The target is a Type II toxin-antitoxin system RelE/ParE family toxin from Bacteroidota.

Target sequence: MDEYRFRVDFLEEAKEFLSEQNEKTRKKILYNIWKARSINDKELFKKLQDEIWEFRTKYSGAYYRLFAFWNKEDNTDTVVIATHGLIKKTDKIPLSEIEHAEKLRKKYFNDKKKKK

Starting binder sequence: GSLYARLSPAQRRIVEEAVGRLFGFPEGDFSPEERARRAAAMEAARRNLPEEVYEQFRSFADVFAELRAKDARR

Backbone model:
């Protein structure tokens, strides 16, 4: 087990998605996110489009995604922010989900700029 | 070496316990007993691990605690 590559924080919509899953599924998703911090494996975490990345879990015949983006600031730890999740129904992620993740990313940085 | 590589055997056991309590795969259990075991593991981690190692678990522990609070309101 090597050094951890990044911390992970969860926005409210990501937590809401996790709360909708049963405990086994929730634990599996969170375990895979934990692993992605230590293991560079594209089956766990990979770039999706533009600034949006995805955490990936296959469990009990279903394919789960949590969308995310990097928060890399000078002189601070690297953090990945999980925005929201979905259960994949087709081979392609709907563009509306990517746009939603981008909206949440912009809100996140706008809130940081206004606040502190 | 890495921060993890410098942990004592006792500290490594604390990390392994925290991983098992947070991410273990037996049937789910929201009992007071399981909550107490998770809290004890996180307290041991807070007290005995370097801050950076402990922080790796804290955000996940916070998420689990928050989700349990949502379950309790149902």
């Amino acid at each position: 087990m090597d050094e951890y590559r990044f911390r992970v924080d969860f926005l409210e919509e990501a937590k809401e998605f996790l709360s909708e899953q049963n405990e086994k599924t929730r634990k599996k998703i969170l375990y895979n996110i934990w692993k992605a911090r230590s293991i560079n494996d594209k089956e766990l975490f990979k770039k999706l489009q533009d600034e949006i990345w995805e955490f990936r879990t296959k469990y009990s015949g279903a394919y789960y995604r949590l969308f995310a983006f990097w928060n890399k600031e000078d002189n601070t730890d690297t953090v990945v922010i999980a925005t929201h999740g979905l259960i994949k129904k087709t081979d392609k992620i709907p563009l509306s989900e990517i746009e939603h993740a981008e909206k949440l990313r912009k809100k996140y940085f706008n809130d940081k700029k206004k606040k502190k | 070496g890495s921060l993890y590589a410098r942990l004592s055997p006792a500290q490594r056991r604390i990390v392994e316990e925290a991983v098992g309590r947070l991410f273990g795969f037996p049937e789910g259990d929201f009992s007071p007993e399981e909550r107490a075991r998770r809290a004890a593991a996180m307290e041991a981690a807070r007290r005995n691990l370097p801050e950076e190692v402990y922080e790796q678990f804290r955000s996940f522990a916070d998420v689990f605690a928050e989700l349990r609070a949502k379950d309790a309101r149902r």

Every structure here, and the effect of every change, is inferred from computational prediction rather than measured.

Problem: The first step changes the binder from F to Y at position 23, in helix 1, and at position 57, in helix 3. How does it compare with the starting design?

Solution: It comes out behind in the prediction, so the start remains the parent sequence, the best so far on which each step builds. Binder F23 lies against target L30, Y31 and W34, and binder F57 also meets W34. The variant cannot be placed reliably on the target. Added hydroxyls may suit this nonpolar patch poorly, though either change could be responsible.

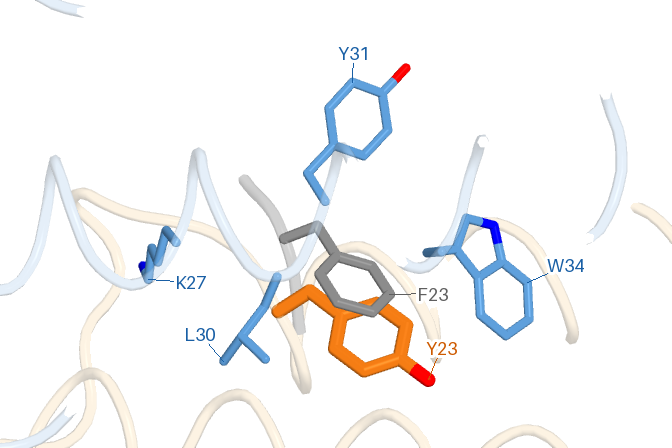
F to Y at position 23, with the old side chain gray, the new one orange, and target K27, L30, Y31 and W34 blue. Throughout, dashed lines are the polar contacts of just the one model drawn; only those that persist from model to model count as bonds in the text.

Problem: What happens with F to M at position 23 and F to Y at position 57?

Solution: The prediction puts this pair behind too, with no dependable pose. Methionine is nonpolar but lacks the flat ring that rests against target Y31 and W34. That may matter, but so may binder Y57, which both steps share.

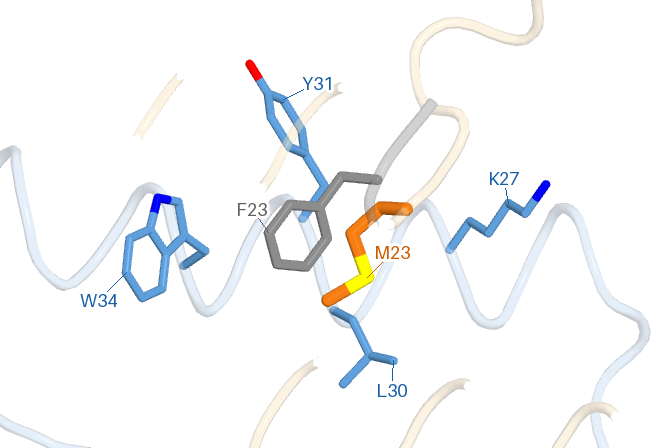
F to M at position 23, with target L30, Y31 and W34.

Problem: Helix 3 takes Q to M at position 56, F to M at position 60 and V to G at position 63. How does it fare?

Solution: It comes out behind. In the parent sequence, Q56 hydrogen bonds to target R37, F60 nestles among target F10, L30, I33, W34 and R37, and V63 touches target F10. The variant's placement is uncertain. Losing an amide, losing a ring and putting glycine in a helix are all plausible costs.

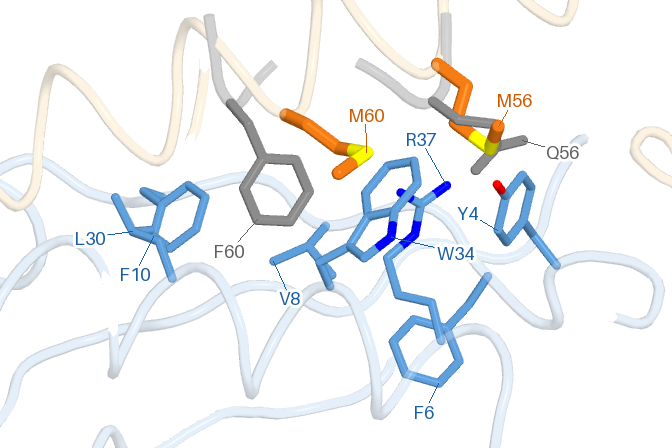
Q to M at position 56 and F to M at position 60, with target Y4, F10, L30, W34 and R37.

Problem: What follows from R to D at position 6 in the opening loop, Q to E at position 11 in helix 1, and V to A at position 63?

Solution: The variant falls behind in the prediction and has no reliable pose. Of the three original residues, only V63 steadily touches the target, at F10. Alanine may be too short to reach it, although the added negative charge could also contribute.

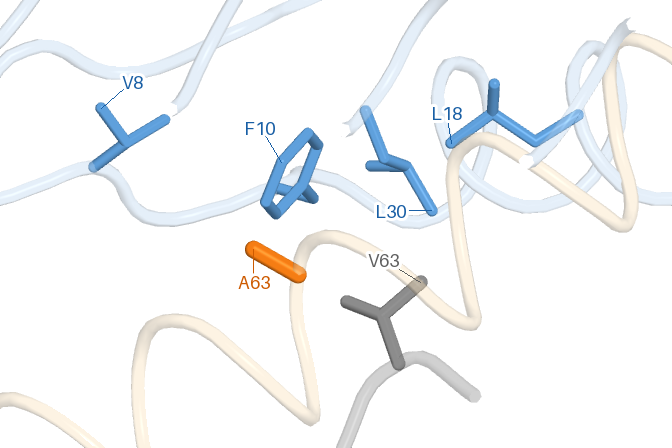
V to A at position 63, with target V8, F10, L18 and L30.

Problem: How does the binder respond to F to Y at position 30, in the loop after helix 1, and F to I at position 57?

Solution: It comes out far ahead and becomes the parent sequence. Binder F30 rests on target E23, whereas Y30 has no lasting contact in this structure. Binder I57 keeps the contact with target W34. Elsewhere, binder E27 gains target E23 and binder K70 gains target S19, while binder S2 and F25 lose target E3 and Y31, respectively. The smaller isoleucine may fit better beside W34, but neither change is tested alone.

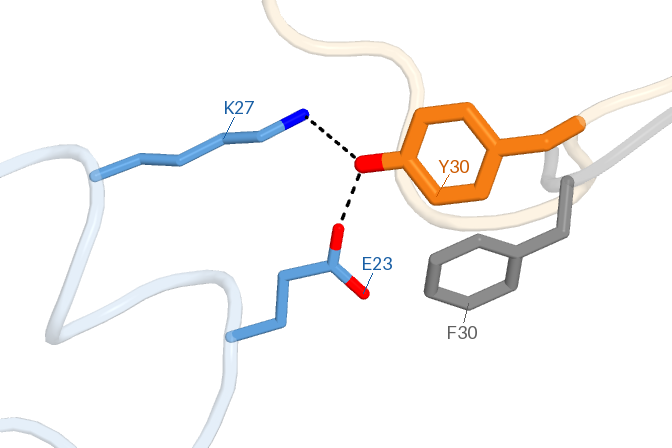
F to Y at position 30, with target E23 and K27.

Problem: What is the effect of F to W at loop position 25 and F to E at position 60?

Solution: This step lands far behind in the prediction. Binder F25 only grazes target K27, while binder F60 presses against target I33, W34 and R37. No trustworthy pose emerges for the variant. A charged carboxylate on a largely nonpolar surface is a likely cost, though the bulkier tryptophan may add to it.

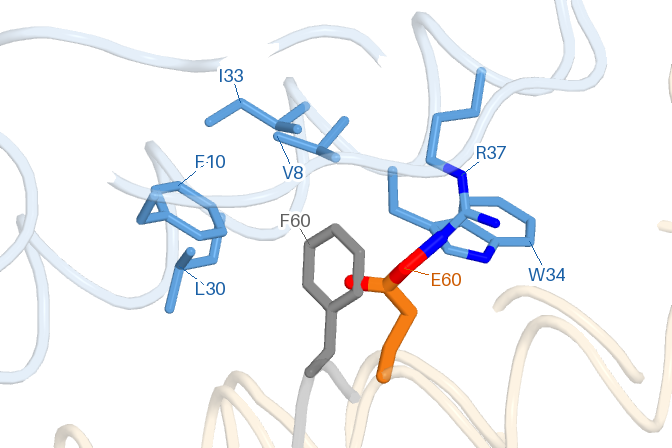
F to E at position 60, with target F10, L30, I33, W34 and R37.

Problem: Where does F to G at position 25 rank on its own?

Solution: It comes out ahead, and G25 is carried forward. Old and new residues alike only brush target K27, so the contacts do not explain the gain. Glycine may let the loop adopt a more comfortable backbone shape.

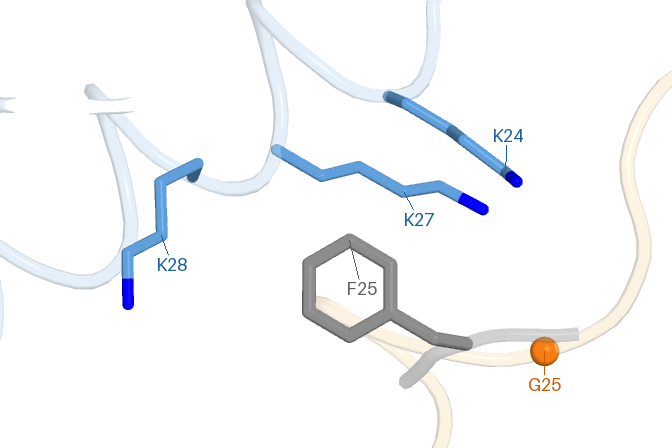
F to G at position 25, with target K24, K27 and K28.

Problem: What does Y to F at position 4, in the opening loop, do?

Solution: The prediction is about level, so the parent sequence stays. Binder Y4 touches and hydrogen bonds to target E3 and Y4. Phenylalanine keeps only the packing against target Y4, while binder F64 picks up target R26. Those hydrogen bonds appear dispensable.

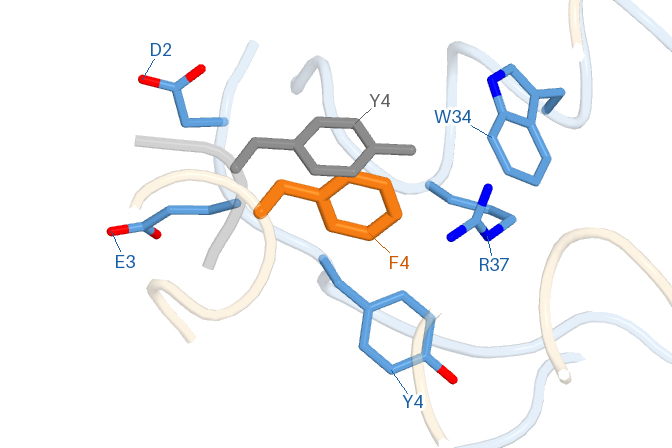
Y to F at position 4, with target D2, E3 and Y4.

Problem: How does L to V at position 3, in the same loop, compare?

Solution: It roughly ties with the parent sequence and is not kept. Binder L3 scarcely reaches target E3, and valine makes no consistent contact, so there seems to be little to lose.

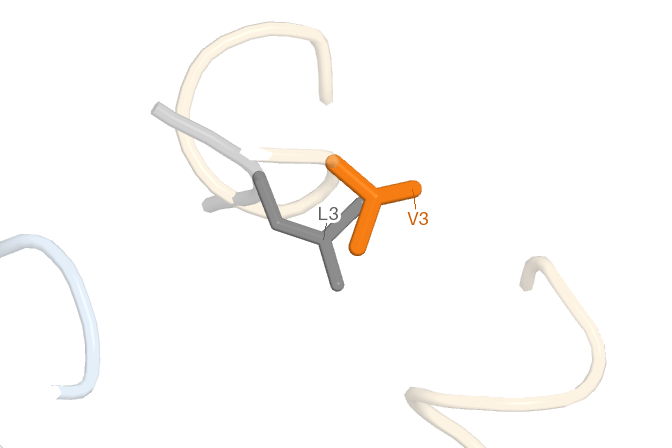
L to V at position 3, with no target residue near enough to draw.

Problem: What comes of L to T at position 3 with I to L at position 57?

Solution: The pair comes out about even, and neither change is retained. Binder T3 skims target E3 and Y4, and binder L57 meets target W34 as isoleucine does. Among other shifts, binder F60 gains target F10 and binder K70 loses its salt bridge to target E12. Either branched nonpolar side chain appears acceptable at position 57.

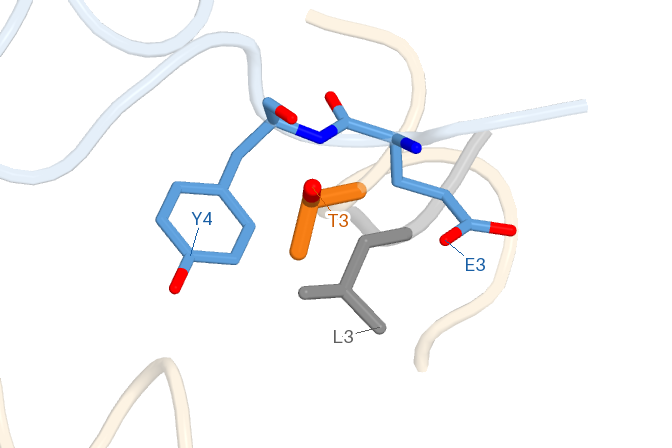
L to T at position 3, with target E3 and Y4.

Problem: Helix 3 receives F to V at position 60 and K to R at position 70. What is the result?

Solution: The prediction places it far behind. Binder F60 spans target L30, I33, W34 and R37, but valine reaches only W34, and binder Q56 stops packing against W34 and R37. Binder R70 keeps lysine's salt bridges to target E12 and E16, yet sits near the positive target K15. Lost packing is the likelier cause, with repulsion possibly contributing.

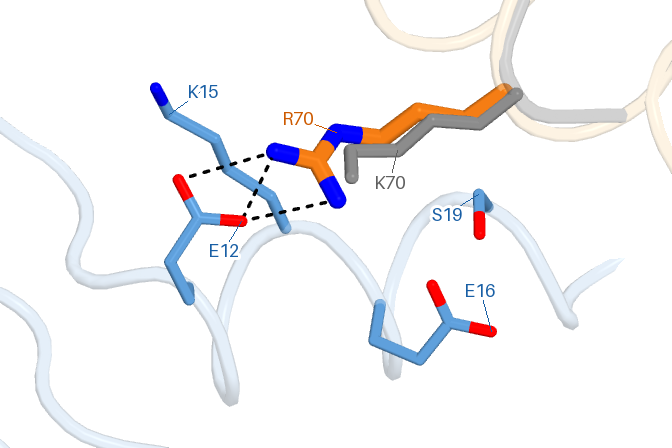
K to R at position 70, with target E12, K15, E16 and S19.

Problem: How does L to S at position 3 fare?

Solution: It makes little difference, and the parent sequence stands. Serine gives up leucine's faint contact with target E3, while binder S2 gains target Y4 and binder F64 gains target R26. Position 3 seems to tolerate polar and nonpolar residues alike.

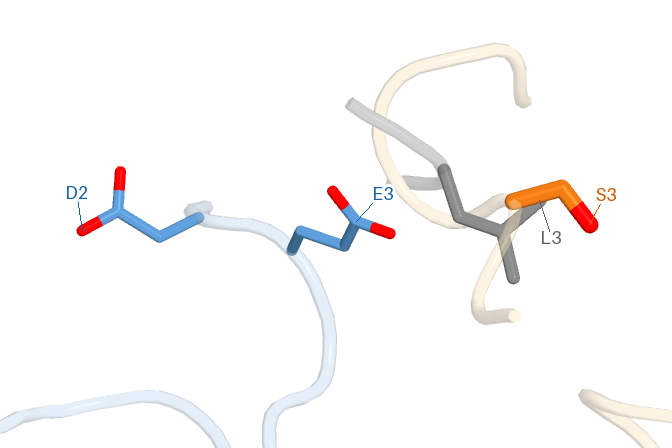
L to S at position 3, with target D2 and E3.

Problem: What happens with Y to L at position 4, Y to Q at position 30 and, in helix 3, E to Y at position 52?

Solution: Together they come out behind. Binder L4 still touches target E3 and Y4 but forms no hydrogen bonds to them. In the parent sequence, Y30 now hydrogen bonds to target K27, which glutamine does not. Position 52 has no stable target contact either way. Losing an aromatic ring may matter, but the three effects cannot be separated.

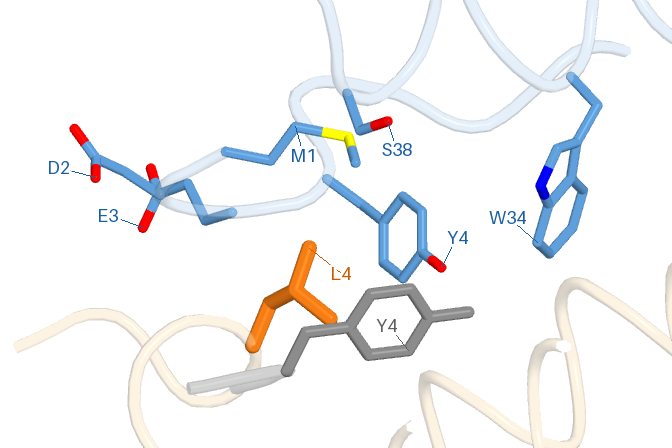
Y to L at position 4, with target D2, E3 and Y4.

Problem: Where do F to A at position 60 and V to E at position 63 leave the design?

Solution: It ends up far behind in the prediction, without a settled pose. Binder F60 and V63 together cover target F10, L30, I33, W34 and R37. Alanine probably leaves a gap there, while glutamate brings charge to a surface that offers mostly hydrocarbon.

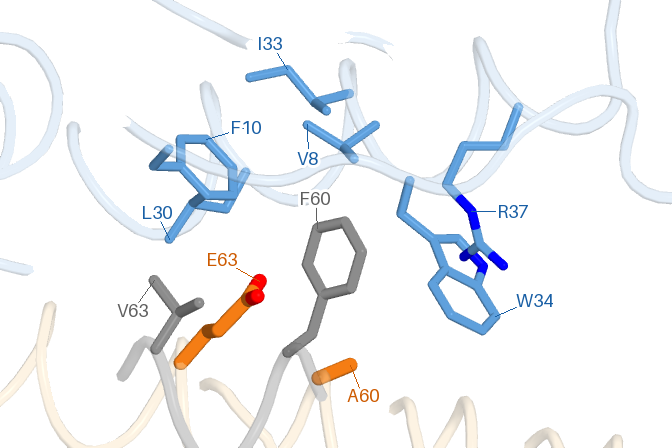
F to A at position 60 and V to E at position 63, with target F10, L30, I33, W34 and R37.

Problem: What is the effect of E to S at position 66 and K to Q at position 70, both in helix 3?

Solution: The variant comes out behind. Binder E66 forms a salt bridge with target K15, and binder K70 pairs with target E12 and E16. The neutral replacements lose these bridges, leaving Q70 just grazing target S19, and binder L67 slips off target R26. This suggests that matching the charges along this target helix helps.

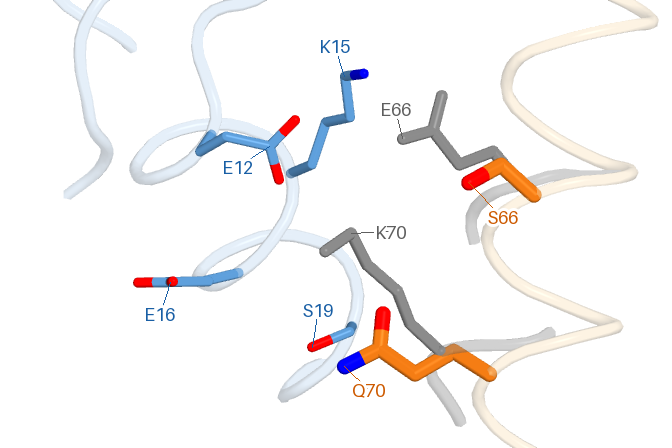
E to S at position 66 and K to Q at position 70, with target E12, K15, E16 and S19.

Problem: How does G to R at position 1, the binder's N terminus, rank when paired with F to V at position 60?

Solution: The pair trails far behind the parent sequence, and its placement is unresolved. Binder G1 hardly meets target D2, whereas binder F60 sits amid target L30, I33, W34 and R37. Both steps containing V60 drop sharply, which suggests valine is too small, though it never appears alone.

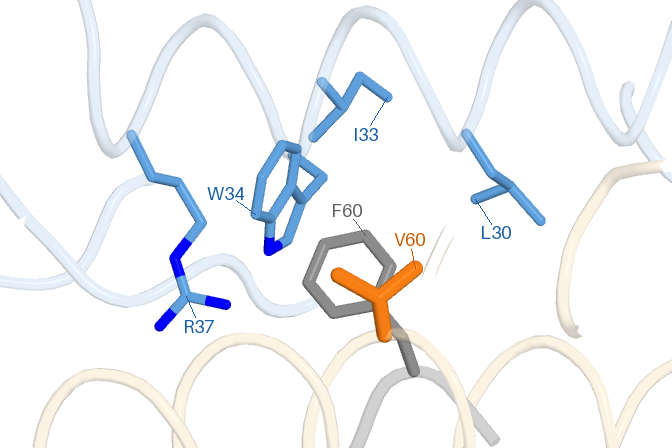
F to V at position 60, with target L30, I33, W34 and R37.

Problem: What does L to I at position 22, in helix 1, do?

Solution: It comes out far behind in the prediction. Both residues only skim target K27, so their own contacts do not explain this. Among the shifts elsewhere, a backbone hydrogen bond to K27 moves from binder G24 to G25. Isoleucine branches closer to the backbone and may disturb the helix end or the binder's own core.

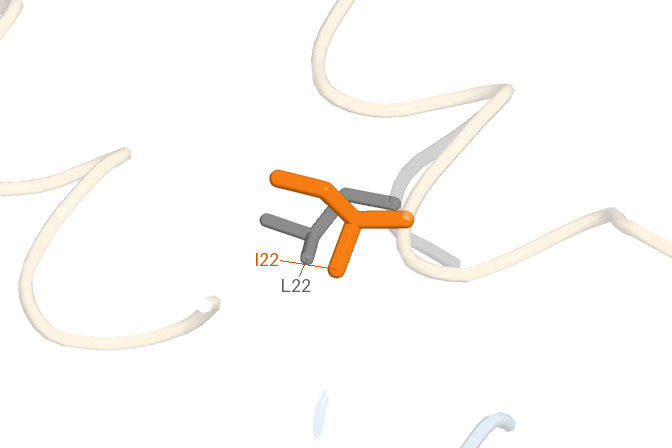
L to I at position 22, with no target residue near enough to draw.

Problem: The loops take S to P at position 2, Y to P at position 4 and Y to W at position 30. How does this compare?

Solution: The prediction puts it ahead, and all three changes join the parent sequence. None of the new residues holds a steady target contact, so position 4 gives up its hydrogen bonds to target E3 and Y4, and position 30 its bond to target K27. Meanwhile, the backbone of binder G25 gains a hydrogen bond to K27, and binder Q56 reaches target R7. The benefit may be indirect, with prolines stiffening the opening loop or tryptophan supporting the next one.

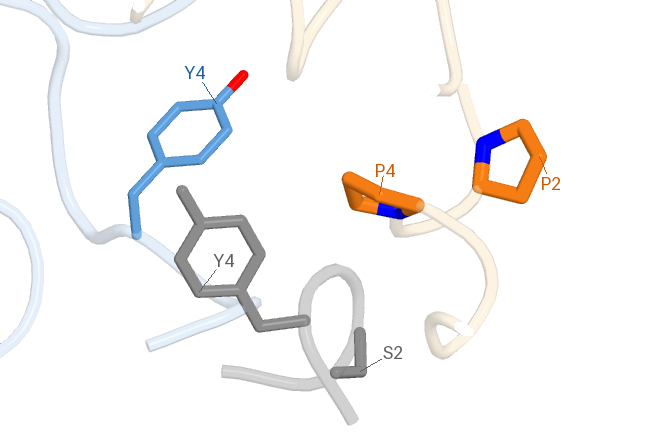
S to P at position 2 and Y to P at position 4, with target Y4.

Problem: What follows from I to F at position 57 and E to K at position 66?

Solution: This variant comes out far behind. Binder F57 still touches target W34, but binder K66 loses the salt bridge to target K15. The binder's opening loop gains contacts, while its G24, G28 and Q56 lose hydrogen bonds to target K27, E23 and R37, respectively. The larger ring, the reversed charge or both may shift how the binder sits.

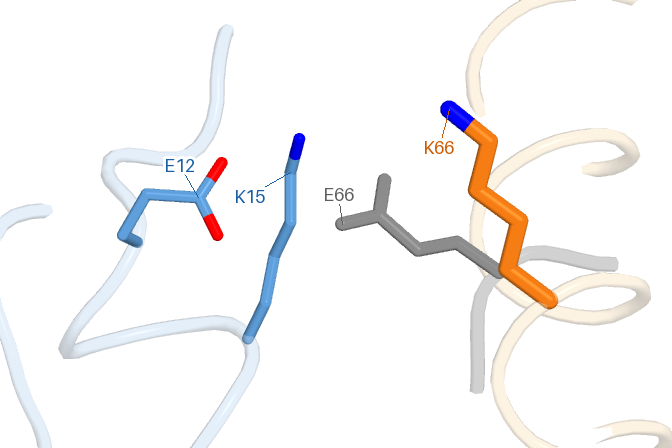
E to K at position 66, with target E12 and K15.

The best design overall carries S to P at position 2, Y to P at position 4, F to G at position 25, F to W at position 30 and F to I at position 57. It comes out far ahead of the start, with a confidently predicted interface.

Final binder sequence: GPLPARLSPAQRRIVEEAVGRLFGGPEGDWSPEERARRAAAMEAARRNLPEEVYEQIRSFADVFAELRAKDARR

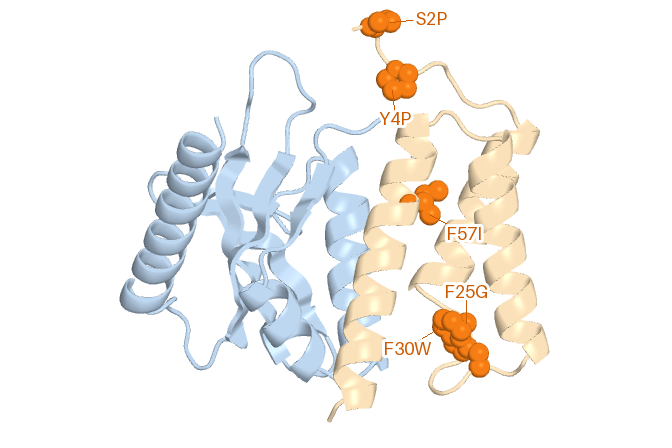
The whole final complex, with the target pale blue, the binder pale orange and side chains that differ from the start as orange spheres.

The predictions favor a binder that covers the target's nonpolar patch at F10, L30, Y31, I33 and W34. Binder F60 sits at its center, flanked by aromatic F23 and F64, valines at 19 and 63, and isoleucine or leucine at 57. Around the patch they favor complementary polar groups: binder Q56 for target R37, an acid at 66 for target K15, and lysine at 70 for target E12. Binder L67, R68 and D71 also meet the target around S19, E23 and R26, though they are never varied.

In the loop after helix 1, the predictions favor glycine at 25, and the best design uses this loop's backbone to hydrogen bond to target E23 and K27. The binder's first few residues appear to need no target contact. The changes to avoid are isoleucine at 22 and, judging from combined changes, small or charged residues at 60 and 63, replacement of F23, aromatic rings at 57, and loss of the matched charges at 66 and 70.